# Nanobody swaps against a response regulatory domain

The binder covers a surface where the edge of a β-strand runs between helices, offering exposed backbone, nonpolar side chains and a few charges. This surface belongs to a response regulatory domain-containing protein from an Acidobacteriota bacterium, and the binder is a 125-residue nanobody (VHH). Every structure here is predicted, and every binding outcome is inferred from those predictions rather than measured.

Target sequence: MQWLGPDIVAKYESSRWPVLLSVCPNLDRMQSREHALLAAGYVVASASTLTAAKEMSQLCQFDIVLLDHECASDDGAKSIQQHHVSVLLESGTTERQLLSHLSQLLQVASASAAVH

Starting nanobody: QVQLVESGGGVVQTGDSLMLSCTVSGHISSIYMTGWFRQTPRKQREFVAAIRRDAAVRIYGNSVKGRFTVSRDNAKNMVYLRMNSLKPEDTAVYFCAVSYSRNGIGLPDNGYNYWGQGTQVTVSS

Predicted complex (target, then binder):
Amino acid sequence: MQWLGPDIVAKYESSRWPVLLSVCPNLDRMQSREHALLAAGYVVASASTLTAAKEMSQLCQFDIVLLDHECASDDGAKSIQQHHVSVLLESGTTERQLLSHLSQLLQVASASAAVH
Amino acid sequence: QVQLVESGGGVVQTGDSLMLSCTVSGHISSIYMTGWFRQTPRKQREFVAAIRRDAAVRIYGNSVKGRFTVSRDNAKNMVYLRMNSLKPEDTAVYFCAVSYSRNGIGLPDNGYNYWGQGTQVTVSS
């Protein structure tokens, strides 16, 4: 028995757009990143805490996890970095820099997934 | 035993903004995610956005390219969809829906248990 919503995930998988998890405790910065990533065509889940990010990672497969600089010193961030392709976003990272880094990582993540 | 009522729809012009509201009543303590979907007569229903009850998680589909924002007011038990820079292709019936369980949530294609009746948004060119 399935509790079905629309088949949106299959549509995104068919178009091959990556699914991102963005972790950011600052809500204004989170929203700005959301807008930039969505405009570029990504599917985006945002979490305001590392605890929420870990919970979502157990429920969903994400292609890349984006970690805000305010998360860097937390032991929860270390756990995420050990189990996921991740990007640590330094203070002052621009939207252009973010999108450029994602393009590079998606090439690497695709090659790594093919080996495994 | 959950009731969902959407409001805020109407007829607007290209470029306008509009905010939809979803009022949730009944057995609300078990709700995990609230989501927004939209439906036109010619297309399958689309996921738009979702927000976790504690607001710590937001999820967006890419159909609206960041023009919409989901939020919630826990004191009023309401979830909102702010729609900016509206275009004629945003014309649809907009539904809110809730999921009670982690088994049917996370990404937008799974397990929404209860649905509202929908509110019409019409964007004139």
């Amino acid at each position: 028995m399935q509790w079905l919503g629309p088949d949106i995930v299959a549509k995104y998988e068919s178009s091959r757009w990556p699914v991102l998890l963005s972790v950011c405790p600052n809500l204004d910065r989170m929203q700005s990143r959301e807008h930039a990533l969505l405009a570029a065509g990504y599917v985006v889940a945002s979490a305001s805490t590392l605890t929420a990010a870990k919970e979502m990672s157990q429920l969903c497969q994400f292609d890349i996890v984006l970690l805000d600089h305010e998360c860097a010193s937390d032991d929860g961030a270390k756990s995420i970095q050990q189990h996921h392709v991740s990007v640590l976003l330094e203070s002052g990272t621009t939207e252009r820099q973010l999108l450029s880094h994602l393009s590079q990582l998606l090439q690497v993540a695709s090659a790594s997934a093919a080996v495994h | 035993q959950v009731q969902l009522v959407e409001s805020g729809g109407g007829v607007v012009q290209t470029g306008d903004s509009l905010m939809l509201s979803c009022t949730v009543s009944g057995h609300i303590s078990s709700i995990y995610m609230t989501g927004w979907f939209r439906q036109t007569p010619r297309k399958q229903r689309e996921f738009v956005a979702a927000i976790r009850r504690d607001a710590a998680v937001r999820i967006y589909g890419n159909s609206v390219k960041g023009r919409f924002t989901v939020s919630r007011d826990n004191a009023k038990n309401m979830v909102y969809l702010r729609m900016n820079s509206l275009k004629p292709e945003d014309t649809a019936v907009y539904f809110c829906a809730v999921s009670y369980s982690r088994n049917g949530i996370g990404l937008p294609d799974n397990g929404y248990n209860y649905w509202g009746q929908g509110t019409q948004v019409t964007v004139s060119s």

Numbering is sequential along each chain and follows no antibody scheme. In the starting model, binder A56, R58 and Y60 form backbone hydrogen bonds with target S48, S46 and V44, respectively, so CDR2 and the adjoining framework lie along the target strand. Each candidate is built on the best design so far, called the reference, and compared with it.

## Candidate 1: R52L, I59S, Y112Q

In CDR2, binder R52 forms a salt bridge with target E55, and binder I59 rests against target A45. Binder Y112, in CDR3, has no stable contact. Set against the reference, this variant is predicted to be a much weaker binder.

The model cannot place it reliably on the target. Leucine cannot form the salt bridge and serine offers little nonpolar surface, so either loss could contribute.

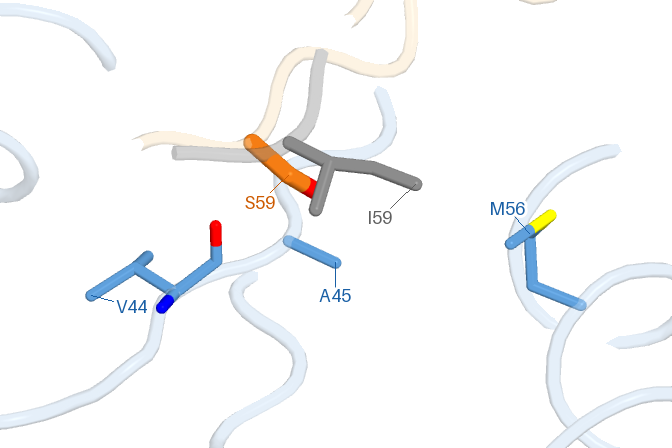
I59S laid onto the reference pose near target V44, A45 and M56, with the old side chain gray, the new one orange and target residues blue. The close-ups each come from a single predicted structure, whose polar contacts are dashed; the description keeps to bonds found in a majority of the models.

## Candidate 2: Y32F, V57I

Binder Y32, in CDR1, grazes target E55 and L59, while binder V57, in CDR2, sits against target M56. As a variant of the reference, this pair is expected to bind far more weakly.

No dependable binding geometry emerges, although the swaps only remove a hydroxyl and add a carbon. Space beside target M56 may be tight, or the hydroxyl may matter more than its light contact suggests.

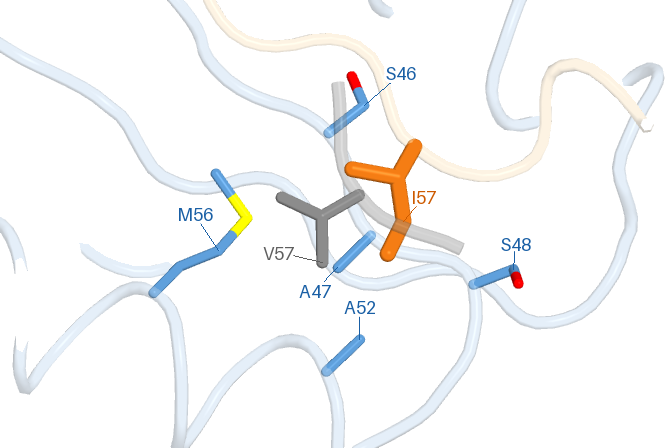
V57I beside target S46, A47, S48, A52 and M56.

## Candidate 3: R58T, D109E

Binder R58 pairs its backbone with target S46, and binder D109, in CDR3, has no consistent partner. As far as predicted binding goes, these swaps are strongly detrimental.

The placement of the nanobody becomes uncertain. Threonine can make the same backbone bond, so that contact does not explain the result. The long, positive arginine side chain may be useful near target E34.

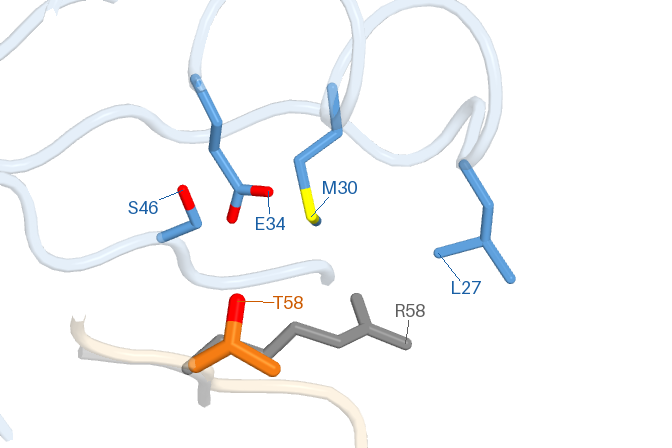
R58T laid onto the reference pose, with target L27, M30, E34 and S46.

## Candidate 4: Y32H, L107I, G111V

Binder Y32 lightly touches target E55 and L59. In CDR3, binder L107 leans on target V9, and binder G111 makes no lasting contact. With all three swapped, the nanobody is modelled as a much looser binder than the reference.

The complex is too uncertain to show new contacts. Isoleucine and valine both branch close to the backbone and could reshape CDR3, though the histidine may also be responsible.

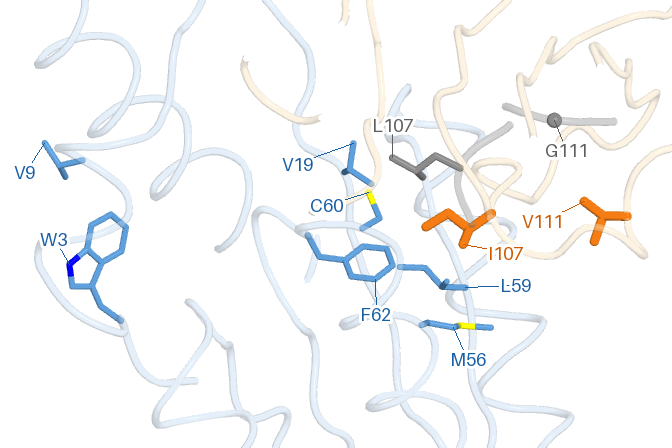
L107I and G111V with target W3, V9, V19, M56, L59, C60 and F62.

## Candidate 5: R102L, L107S

Both swaps fall in CDR3, where binder R102 brushes target L59 and binder L107 meets target V9. Together they greatly weaken predicted binding.

The model settles on no trustworthy arrangement. A small, polar serine plausibly gives up the loop's hydrophobic foothold, but its effect cannot be separated from the loss of the arginine.

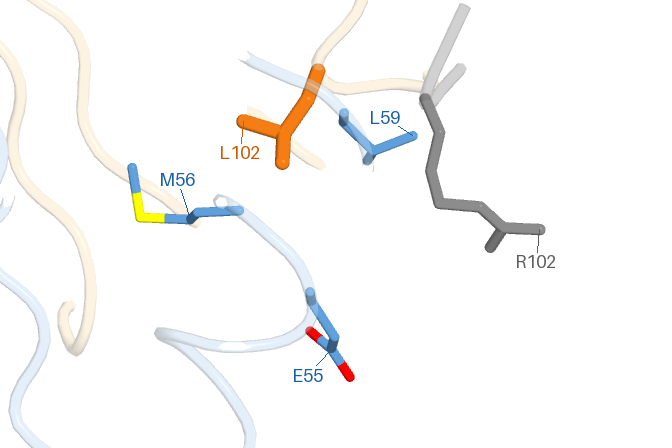
R102L near target E55, M56 and L59.

## Candidate 6: Y32R, R58T, G106W

Binder Y32 skims target E55 and L59, binder R58 bonds to the backbone of target S46, and binder G106, in CDR3, just reaches target C60. Compared with the reference, this variant is a far weaker binder in the prediction.

Its position on the target is unresolved. R58T now features in two heavy losses, neither time alone. Tryptophan in place of a flexible glycine could also crowd the loop.

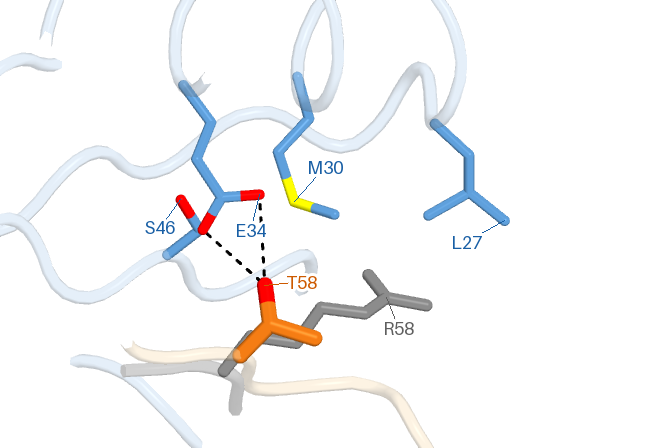
R58T with target L27, M30, E34 and S46.

## Candidate 7: R52H, Y112M

Binder R52 pairs its charge with target E55, whereas binder Y112 has no regular contact. This version of the reference is computed to be a much weaker binder.

No reliable complex results. Histidine is shorter than arginine and mostly neutral, so it probably serves the glutamate poorly. As in candidate 1, however, binder Y112 changes too, and it might support the shape of CDR3.

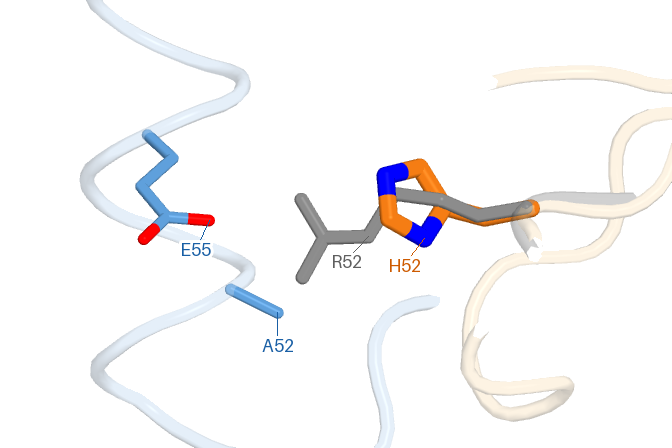
R52H laid onto the reference pose beside target A52 and E55.

## Candidate 8: N103D, L107F, G111D

Of these CDR3 residues, only binder L107 has a steady partner, target V9. For predicted binding, the combination is beneficial, and all three swaps pass into the new reference.

The nanobody shifts, and its F107 lies against target Y12 and C60. Binder I105 also gains contact with target C60, binder D103 grazes target L59, and binder D111 has no stable partner. A broad aromatic ring likely suits the surface around the tyrosine, although the aspartates may share the credit.

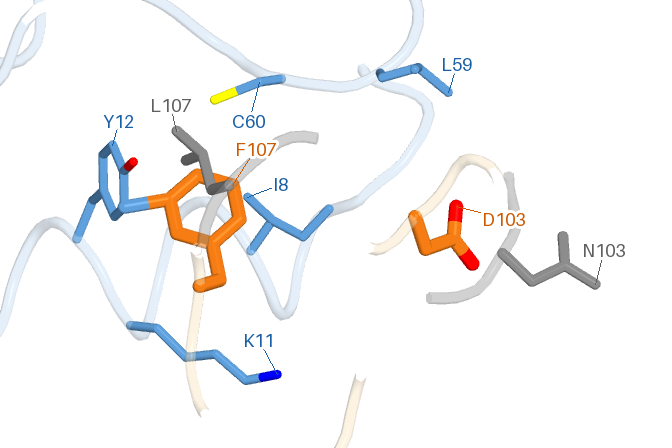
L107F and N103D, with the old binder laid onto the new pose, near target I8, K11, Y12, L59 and C60.

## Candidate 9: F107D, N110S

Binder F107 contacts target Y12 and C60, while binder N110, further along CDR3, has no firm contact. The nanobody carrying both swaps is predicted to bind far more loosely than the reference.

Neither new residue engages the target steadily, and the pose moves. Binder I105 trades target C60 for target W3, and binder I59 loses target A45. A charged aspartate is costly to bury, which probably drives this part of the loop off its nonpolar patch.

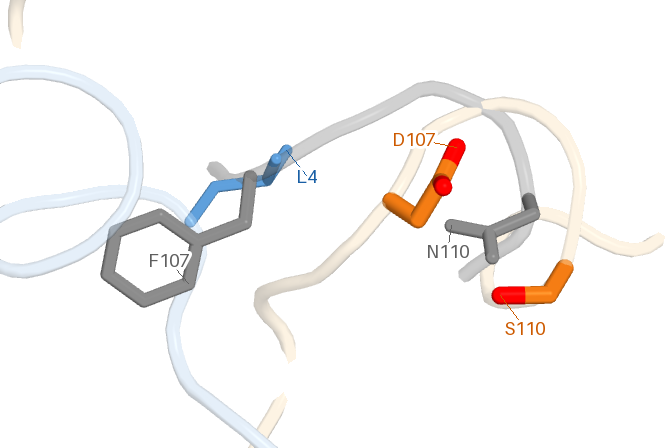
F107D and N110S, with the old binder laid onto the new pose, near target L4.

## Candidate 10: V57I, D111V

Binder V57 presses against target M56, and binder D111 has no persistent contact. Swapping both sharply weakens modelled binding.

The model gives no credible placement. V57I has now accompanied large losses with different companion swaps, which strengthens the suspicion that this site has little spare room. Valine at binder position 111 also appeared in candidate 4, however, so it remains a suspect.

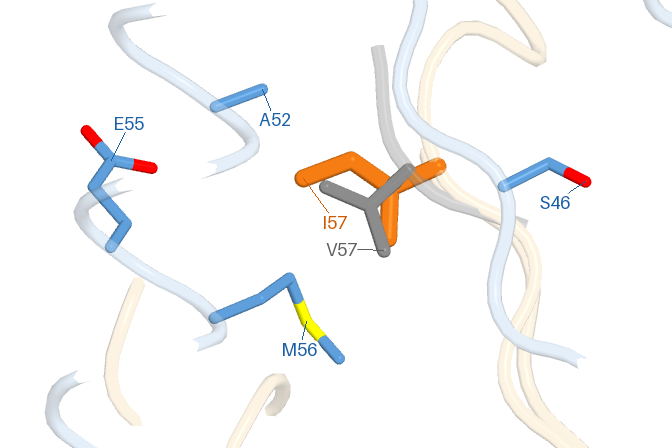
V57I among target S46, A52, E55 and M56.

## Candidate 11: R52K, R102G, D111Y

Binder R52 bridges to target E55, binder R102 faintly touches target E55 and L59, and binder D111 lacks a steady partner. Against the reference, this variant is expected to be a much weaker binder.

Its contacts cannot be read with confidence. Lysine keeps the positive charge at position 52, so the cause may be its different geometry, a more flexible CDR3 with glycine, or the added bulk of tyrosine.

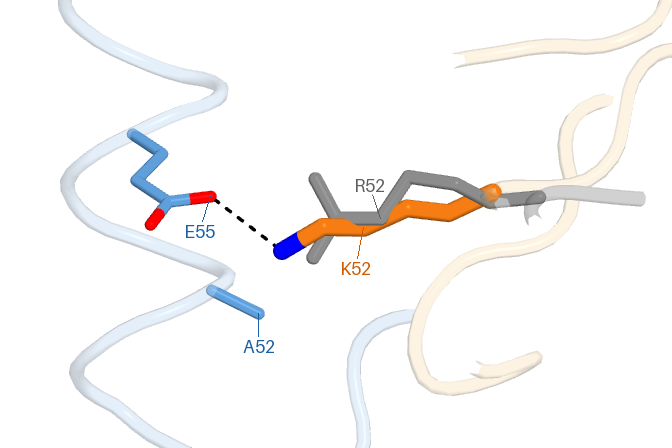
R52K beside target A52 and E55.

## Candidate 12: R52K, A56L

In CDR2, binder R52 holds the salt bridge to target E55, and binder A56 pairs with the backbone of target S48. As a variant of the reference, this candidate is predicted to be a weaker binder.

Both interactions survive. Binder L56 adds contact with target T49, and binder V57 with target A47, so extra contacts do not guarantee an improvement. Lysine may hold the glutamate less well than arginine's forked guanidinium group, or leucine may strain the strand pairing.

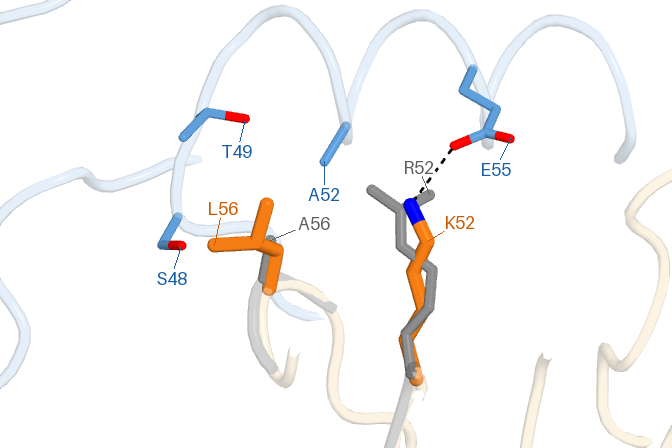
A56L and R52K with target S48, T49, A52 and E55.

## Candidate 13: A56Y, R102H, F107V

Binder A56 bonds to target S48, binder R102 skims target E55 and L59, and binder F107 rests on target Y12 and C60. In terms of computed binding, the set is detrimental.

The pose shifts. Binder Y56 keeps the backbone bond and reaches target T49, while binder H102 brushes target L59. Binder V107 makes only glancing contact with target M1 and I8. Losing the aromatic ring is a likely cost, and again a larger residue at position 56 comes with no net gain.

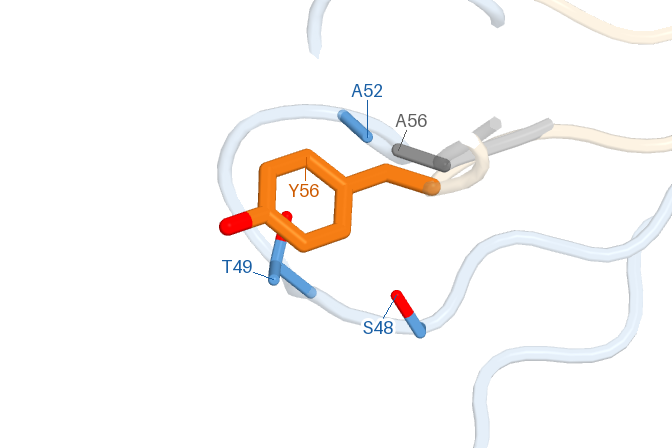
A56Y near target S48, T49 and A52.

## Candidate 14: I31V, R53A

Neither binder I31, in CDR1, nor binder R53, in CDR2, touches the target consistently. With both shortened, the nanobody is predicted to bind more tightly than the reference, and both swaps are carried forward.

The pose changes, but neither new residue gains a stable partner. The contacts do not explain the gain; smaller side chains may let the loops settle differently.

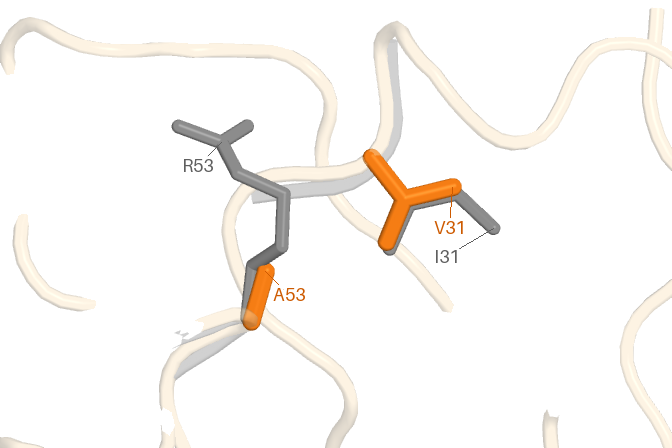
I31V and R53A, with no target residue close enough to be drawn.

## Candidate 15: I28T, G104S

Binder I28, in CDR1, has no lasting contact, and binder G104, in CDR3, just meets target L59. The pair strengthens predicted binding and joins the reference.

Binder T28 still has no steady partner. As the pose adjusts, binder S104 lightly touches target M56 and L59, and binder D103 settles against target L59. A closer fit of CDR3 on this helix may explain the gain, though neither swap is tested alone.

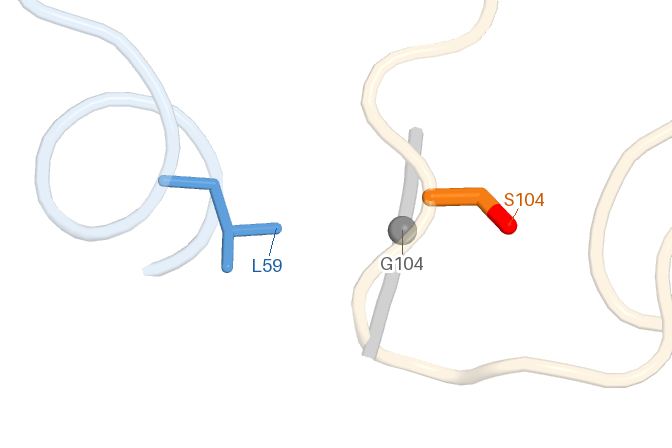
G104S beside target L59.

## The resulting design

The best design is candidate 15, which carries I28T, I31V, R53A, N103D, G104S, L107F and G111D. It is predicted to bind far better than the starting nanobody, and its interface is modelled with confidence.

Final sequence: QVQLVESGGGVVQTGDSLMLSCTVSGHTSSVYMTGWFRQTPRKQREFVAAIRADAAVRIYGNSVKGRFTVSRDNAKNMVYLRMNSLKPEDTAVYFCAVSYSRDSIGFPDNDYNYWGQGTQVTVSS

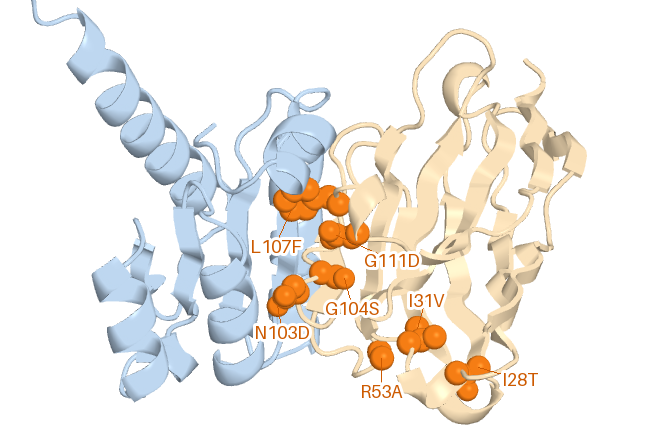
The whole final complex, with the target pale blue, the binder pale orange and side chains that differ from the start as orange spheres.

## What this target wants from a binder

The predictions favor a binder that pairs with the target strand through the backbone of positions 56, 58 and 60. Nonpolar contacts flank this pairing: binder V57 on target M56, binder I59 on target A45, and binder Y60 on target L38 and E34. Binder N62 lies against target W17, G41 and V43 and hydrogen-bonds to the glycine's backbone.

They also favor complementary charges. In the final model, binder R52 pairs with target E55, binder R58 with target E34, and binder D109 with target K11. In CDR3, the preferred arrangement puts an aromatic ring at position 107 against target Y12, with binder D103 and I105 against target L59. Smaller side chains at binder positions 28, 31 and 53 accompany predicted gains without steady contact.

The predictions argue against replacing binder R52, even with lysine, against threonine at 58, against enlarging positions 56 or 57, and against small or charged residues at 107. Candidates that alter binder Y32, R102 or Y112 also fare worse. Because every candidate combines swaps, each preference for a single position remains an inference.